Antibody side chains at a helix and loop site of a CopG family protein

The site posed a problem of mixed chemistry. Its helices presented the hydrophobic L73, F77 and L93 among polar N74, Q81 and Q96, positive R69, K78 and R92, and negative E89 and E100, while a loop ran from G82 to T86. A binder had to cover the greasy surfaces while accommodating their charged and hydrogen-bonding neighbours.

The target was a CopG family ribbon-helix-helix protein from an Acidobacteriota bacterium, possibly one domain of it: MPGDQLRNRTVGSKMTESEYEQLVAVAERDGLTLGEWCREVLLAQASTTEGTKPIATEQTLLAEVMALRTILLNALFKLAQGAVLTTEELDRLIEQADGERFERAQERVAEVPTGGRS

The starting binder was an antibody Fv: VH: EVQLVESGGGLVQPGGSLRLSCAASEFISKYAPMSWVRQAPGKGLEWVSVIWGVGFREYADSVKGRFTISRDSSKNTLYLQMNSLRAEDTAVYYCARVGKYNALAYWGQGTLVTVSS VL: DIQMTQPPSPLFASVGDRVTITCRASQSISDYLAWYQQKPGKAPKLLIYKASNLQSGVPSRFSGSGSETEFTLTISSLQPDDFATYYCQQSYSTPWTFGQGTKVEIK

All structures and binding effects described here were predicted by computation, with no experimental measurements. Antibody residues carry HC or LC for the heavy or light chain and are numbered sequentially along each; residues without a prefix belong to the target. Each trial was compared with the parent sequence, meaning the best design up to that point.

Trial 1, HC G99L, left the ranking about the same. The glycine in CDR-H3 only grazed Q81, and leucine did no more, so its extra bulk apparently found little to cover. A backbone hydrogen bond appeared between LC T94 and R92, but the edit was not kept.

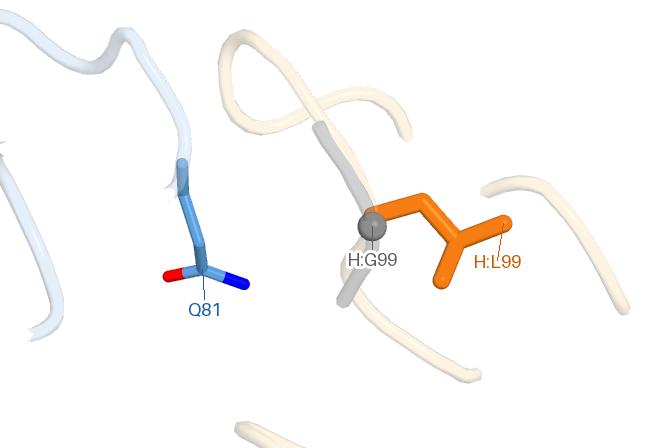
HC G99L near Q81, with the old side chain gray, the new one orange and target residues blue. Throughout, dashed lines are the polar contacts of just the one model drawn; the text follows the consensus of the predictions, so the two can differ.

Trial 2 combined HC P33F with HC W52Y and ranked higher. In CDR-H1, proline had touched F77, whereas phenylalanine reached K78 and Q81 as well. In CDR-H2, tryptophan had merely brushed N74, K78 and E89, while tyrosine hydrogen-bonded to K78. Both wider ring contact and a new polar partner for the lysine were plausible benefits, but their contributions could not be separated. Both edits entered the parent sequence.

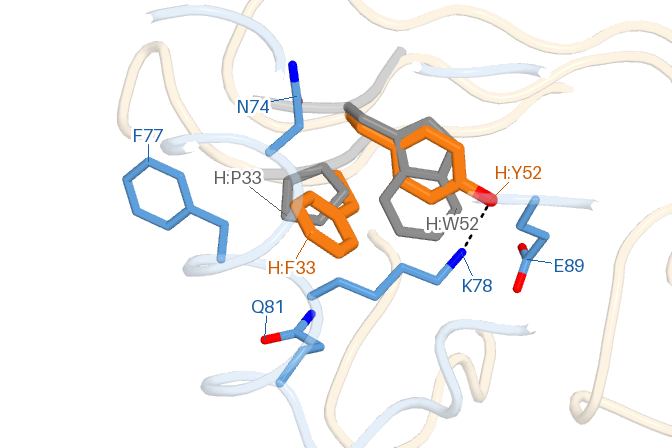
HC P33F and HC W52Y with N74, F77, K78, Q81 and E89.

In trial 3, HC E58R with LC Y32F was strongly disfavored by the calculation. HC E58 in CDR-H2 had formed a salt bridge with R92, despite lying near the like-charged E89. LC Y32 in CDR-L1 had hydrogen-bonded to the G82 backbone and rested against A83 and V84. The edited antibody could not be placed reliably, so its contacts were unknown. Reversing the charge, removing the hydroxyl, or both could have been responsible, and neither edit was retained.

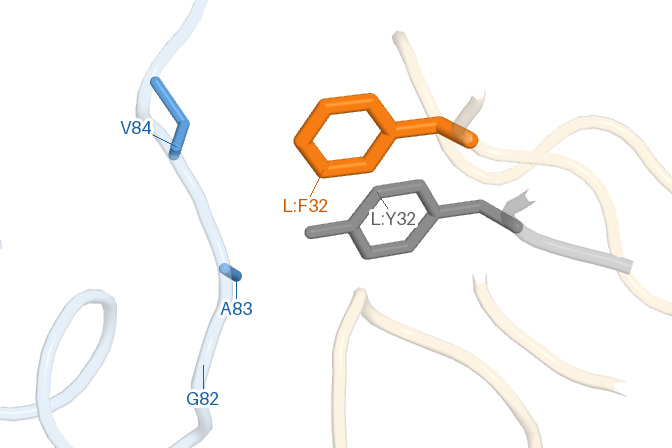
LC Y32F with G82, A83 and V84.

HC F56D, in trial 4, was predicted to diminish binding. This CDR-H2 phenylalanine had lain against N74, R92, L93 and Q96. Aspartate still touched N74 and L93, formed a salt bridge with K78 and hydrogen-bonded to Q96, while HC Y52 lost its bond to K78. The new polar contacts probably could not replace a broad ring, especially since a charge sheds water at a cost. Phenylalanine stayed.

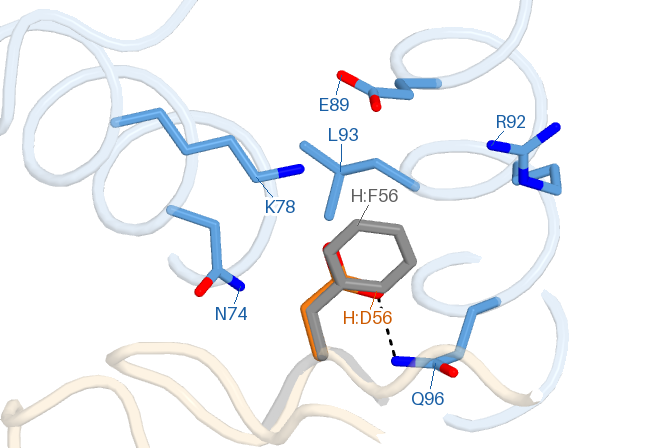
HC F56D with N74, K78, E89, R92, L93 and Q96.

Trial 5, HC Y31D, made no appreciable difference to the ranking. This CDR-H1 tyrosine had hydrogen-bonded to R69 in the starting model, but in the parent sequence it simply leaned on F77. Aspartate touched F77 too, although the backbone bond from HC G53 to N74 disappeared. The ring seemed dispensable here, and the edit was set aside.

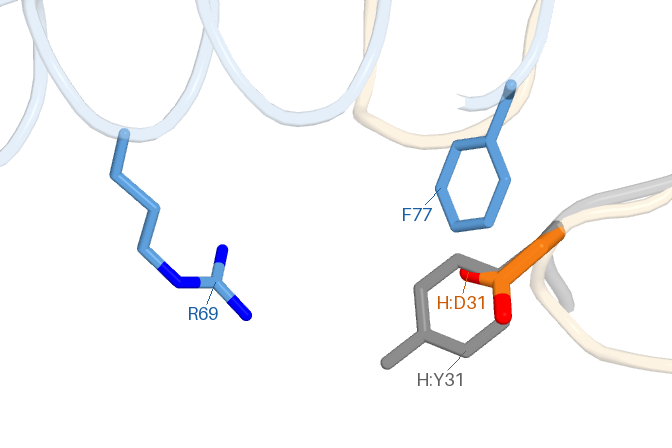
HC Y31D with R69 and F77.

Trial 6 paired HC K100L with LC Y92Q and ranked lower. Leucine in CDR-H3 made fuller contact with Q81 than lysine had, and HC R57 gained a hydrogen bond to Q96. In CDR-L3, however, tyrosine had covered V84 and T86, whereas glutamine only skimmed V84. Uncovering the target loop was a plausible cost, though neither edit was tested alone. Both were dropped.

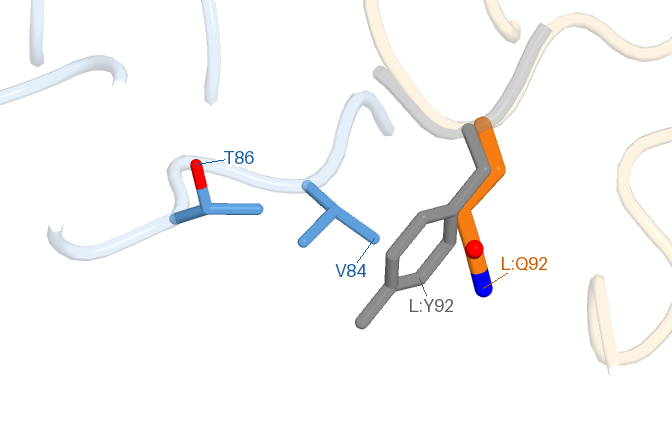
LC Y92Q with V84 and T86.

With HC V54I in trial 7, predicted binding was essentially unchanged. The CDR-H2 valine sat against L73 and F77, with a backbone hydrogen bond to N74. Isoleucine preserved all this and also pressed against N74. Either branched hydrophobic side chain appeared sufficient for the patch, and valine remained.

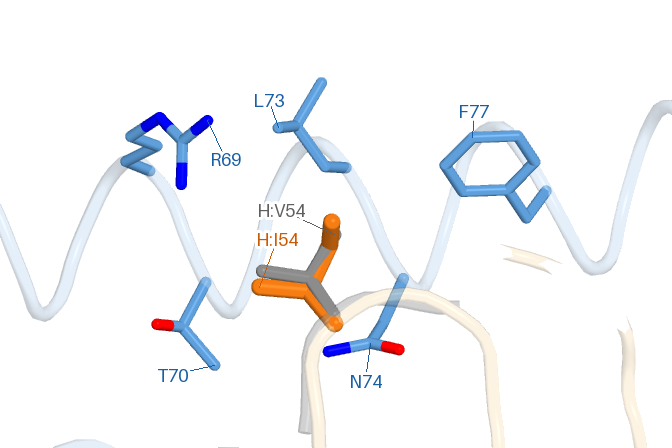
HC V54I with R69, T70, L73, N74 and F77.

Trial 8, HC F56L, ranked far lower and was discarded. Leucine retained contact with N74, L93 and Q96 but not R92. The HC Y52 bond to K78 vanished, as did the close approach of HC E58 to E89. Together with the aspartate result, this suggested that the position needed a large, flat side chain, with hydrophobicity alone being insufficient. The contacts did not explain why leucine fared worse than aspartate.

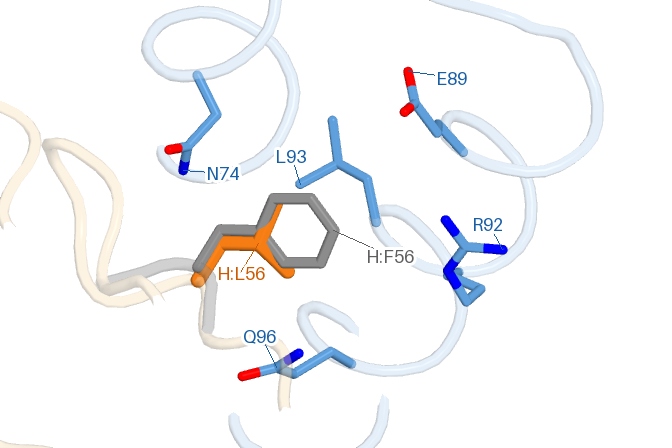
HC F56L with N74, E89, R92, L93 and Q96.

The calculation was indifferent to HC Y101F in trial 9. Both versions of this CDR-H3 residue rested on G82 and made a backbone-to-backbone hydrogen bond with Q81. Because that bond did not involve the side chain, the tyrosine hydroxyl presumably added little. The parent sequence stood.

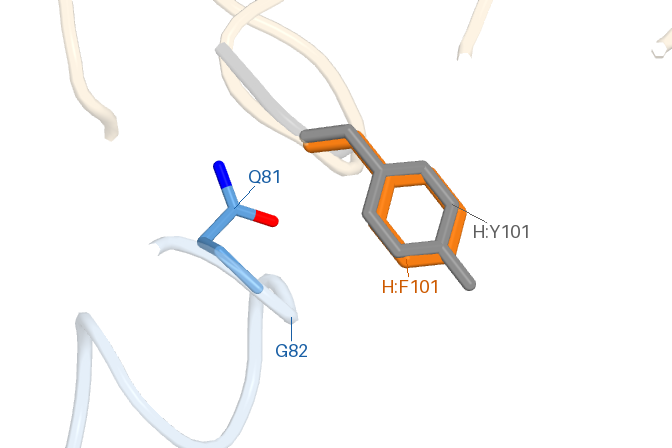
HC Y101F with Q81 and G82.

Trial 10, HC G53V together with HC E58K, was disfavored by the calculation. The new CDR-H2 valine kept glycine's backbone bond to N74 and added contact with L73 and F77, while the new lysine formed a salt bridge with E89 in place of glutamate's bridge with R92. Nearby, HC V54 gained contact with T70 but lost its bond to N74. HC Y52 lost its bond to K78, and LC Y92 left T86. Either added bulk or reversed charge might have shifted the fit, and neither edit was carried forward.

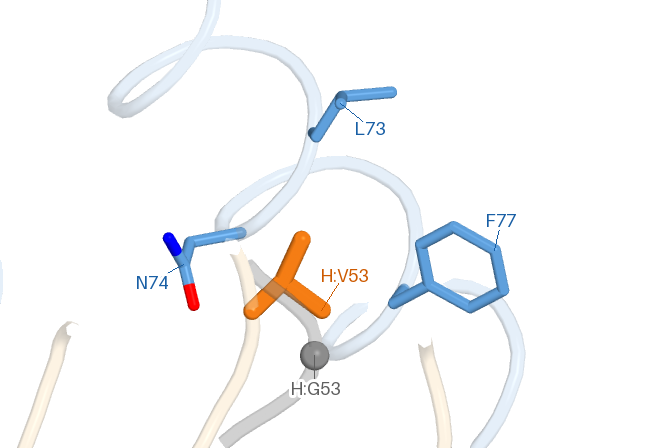
HC G53V with L73, N74 and F77.

HC N102Q, in trial 11, was predicted to boost binding. The CDR-H3 asparagine had only just reached K78 and A83, whereas glutamine, longer by a methylene, settled against A83. That reach probably improved the fit to the loop. HC Y52 again lost its hydrogen bond to K78, suggesting that this bond was not essential. The glutamine joined the parent sequence.

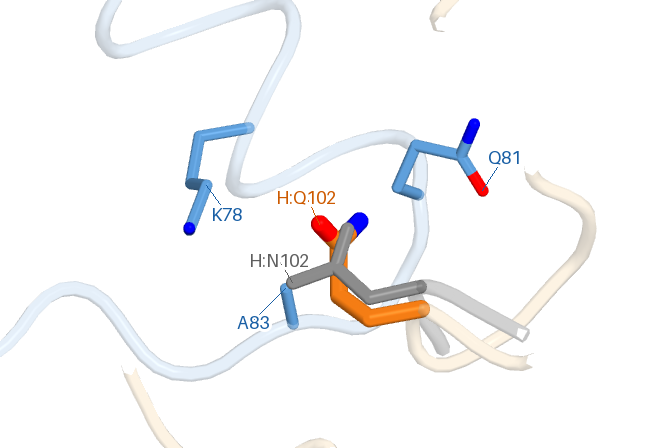
HC N102Q with K78, Q81 and A83.

Trial 12, HC F56W, was favored by the calculation and was adopted. Like phenylalanine, tryptophan touched N74 and L93, but it exchanged R92 and Q96 for K78, L85 and E89. Its larger ring system could cover the leucines and the aliphatic stems of the charged residues. Across aspartate, leucine, phenylalanine and tryptophan, broad aromatic surface seemed to explain the results better than contact with R92 did.

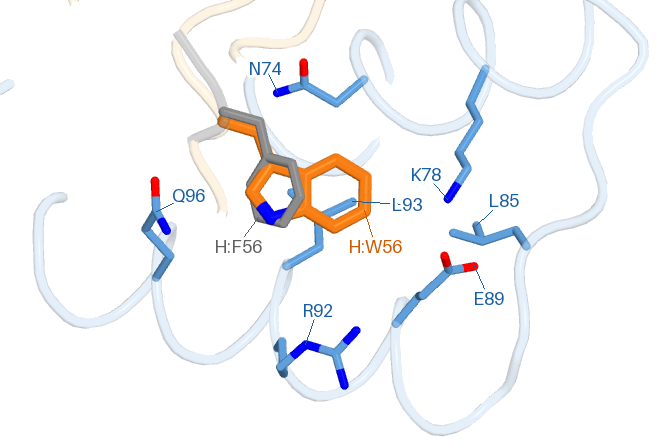
HC F56W with N74, K78, L85, E89, R92, L93 and Q96.

In trial 13, LC T94F was predicted to diminish binding sharply. The CDR-L3 threonine had made backbone hydrogen bonds with E89 and R92, plus a further hydrogen bond to R92. Phenylalanine merely lay against E89, and HC G53 lost its bond to N74. A bulky ring without a hydroxyl likely disrupted this closely fitted polar arrangement. Threonine was kept.

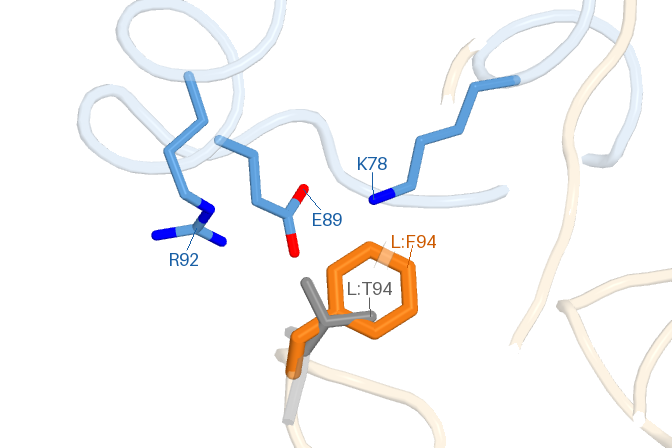
LC T94F with K78, E89 and R92.

Trial 14, LC S93D, ranked lower. The CDR-L3 serine had rested against E89. Aspartate did too and gained a salt bridge with R92, but it brought a negative charge close to E89. LC T94 lost its backbone bonds with E89 and R92, and HC Y52 lost contact with K78. Repulsion and the disturbed bonds probably outweighed the bridge, and the edit was rejected.

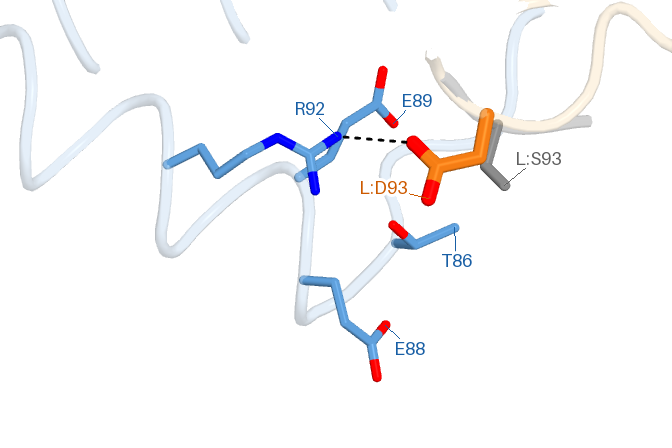
LC S93D with T86, E88, E89 and R92.

Trial 15 combined LC Y32T and LC T94W, and predicted binding fell steeply. The shorter threonine kept no stable hold on the target, where tyrosine had bonded to G82 and covered G82 through V84. Tryptophan touched E89 and R92 without the hydrogen bonds of LC T94. HC V54 left F77, LC Y92 left T86, and HC K64 approached the like-charged R92. The outcome resembled that of LC T94F, but the cost could not be divided between the edits. Neither was kept.

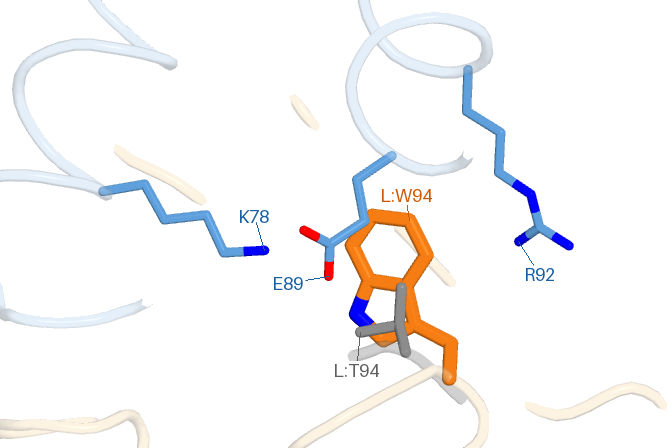
LC T94W with K78, E89 and R92.

HC Y31H, in trial 16, ranked about level with the parent sequence and was not adopted. Histidine touched F77 just as tyrosine had. As with aspartate, the position appeared tolerant of different chemistry.

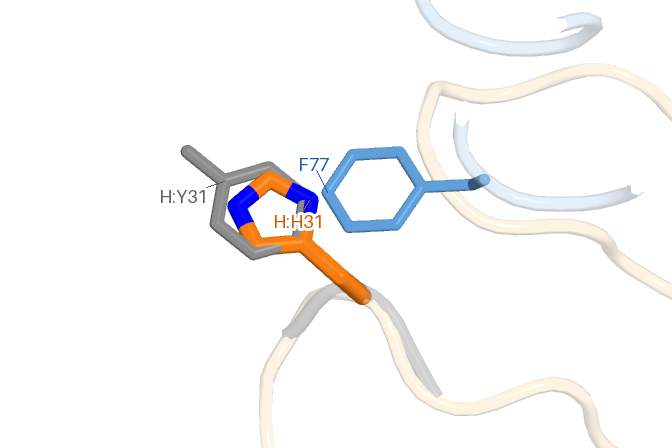
HC Y31H with F77.

The best design overall came from trial 12 and carried HC P33F, HC W52Y, HC F56W and HC N102Q. It ranked far higher than the start, and its interface was predicted with confidence.

Its sequence was: VH: EVQLVESGGGLVQPGGSLRLSCAASEFISKYAFMSWVRQAPGKGLEWVSVIYGVGWREYADSVKGRFTISRDSSKNTLYLQMNSLRAEDTAVYYCARVGKYQALAYWGQGTLVTVSS VL: DIQMTQPPSPLFASVGDRVTITCRASQSISDYLAWYQQKPGKAPKLLIYKASNLQSGVPSRFSGSGSETEFTLTISSLQPDDFATYYCQQSYSTPWTFGQGTKVEIK

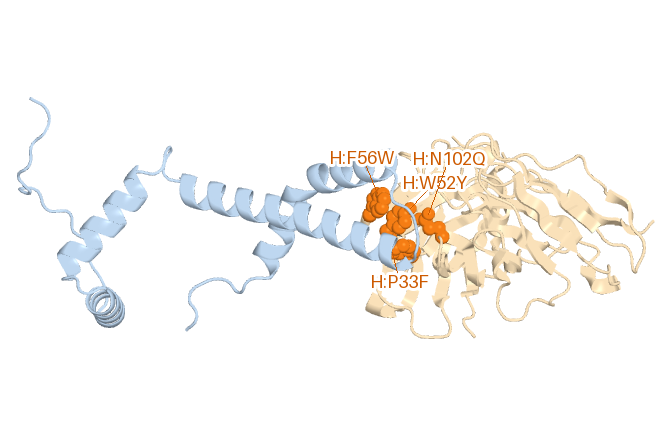
The whole final complex, with the target pale blue, the binder pale orange and side chains differing from the start as orange spheres.

Against this target, the predictions favored a large aromatic at HC 56, best of all tryptophan, and glutamine at HC 102, which touched A83 and hydrogen-bonded to K78 in the final model. HC F33 and HC Y52 were favored as a pair around F77, K78 and Q81. A branched hydrophobic residue at HC 54 covered L73 and F77, with HC G53 and HC V54 making backbone bonds to N74. Facing E89 and R92, the predictions favored small hydroxyl residues, LC S93 and LC T94.

The best design also retained LC Y32 and LC Y92 on the target loop, HC R57 against Q96 and E100, and HC E58 against R92, though none was tested alone. HC 31, HC 99 and HC 101 tolerated the substitutions tried. The predictions argued against smaller, nonaromatic residues at HC 56, bulky rings at LC 94 and a negative charge at LC 93, and less conclusively against a positive charge at HC 58. A new salt bridge was no guarantee of improvement when it came at the expense of ring contact or existing hydrogen bonds.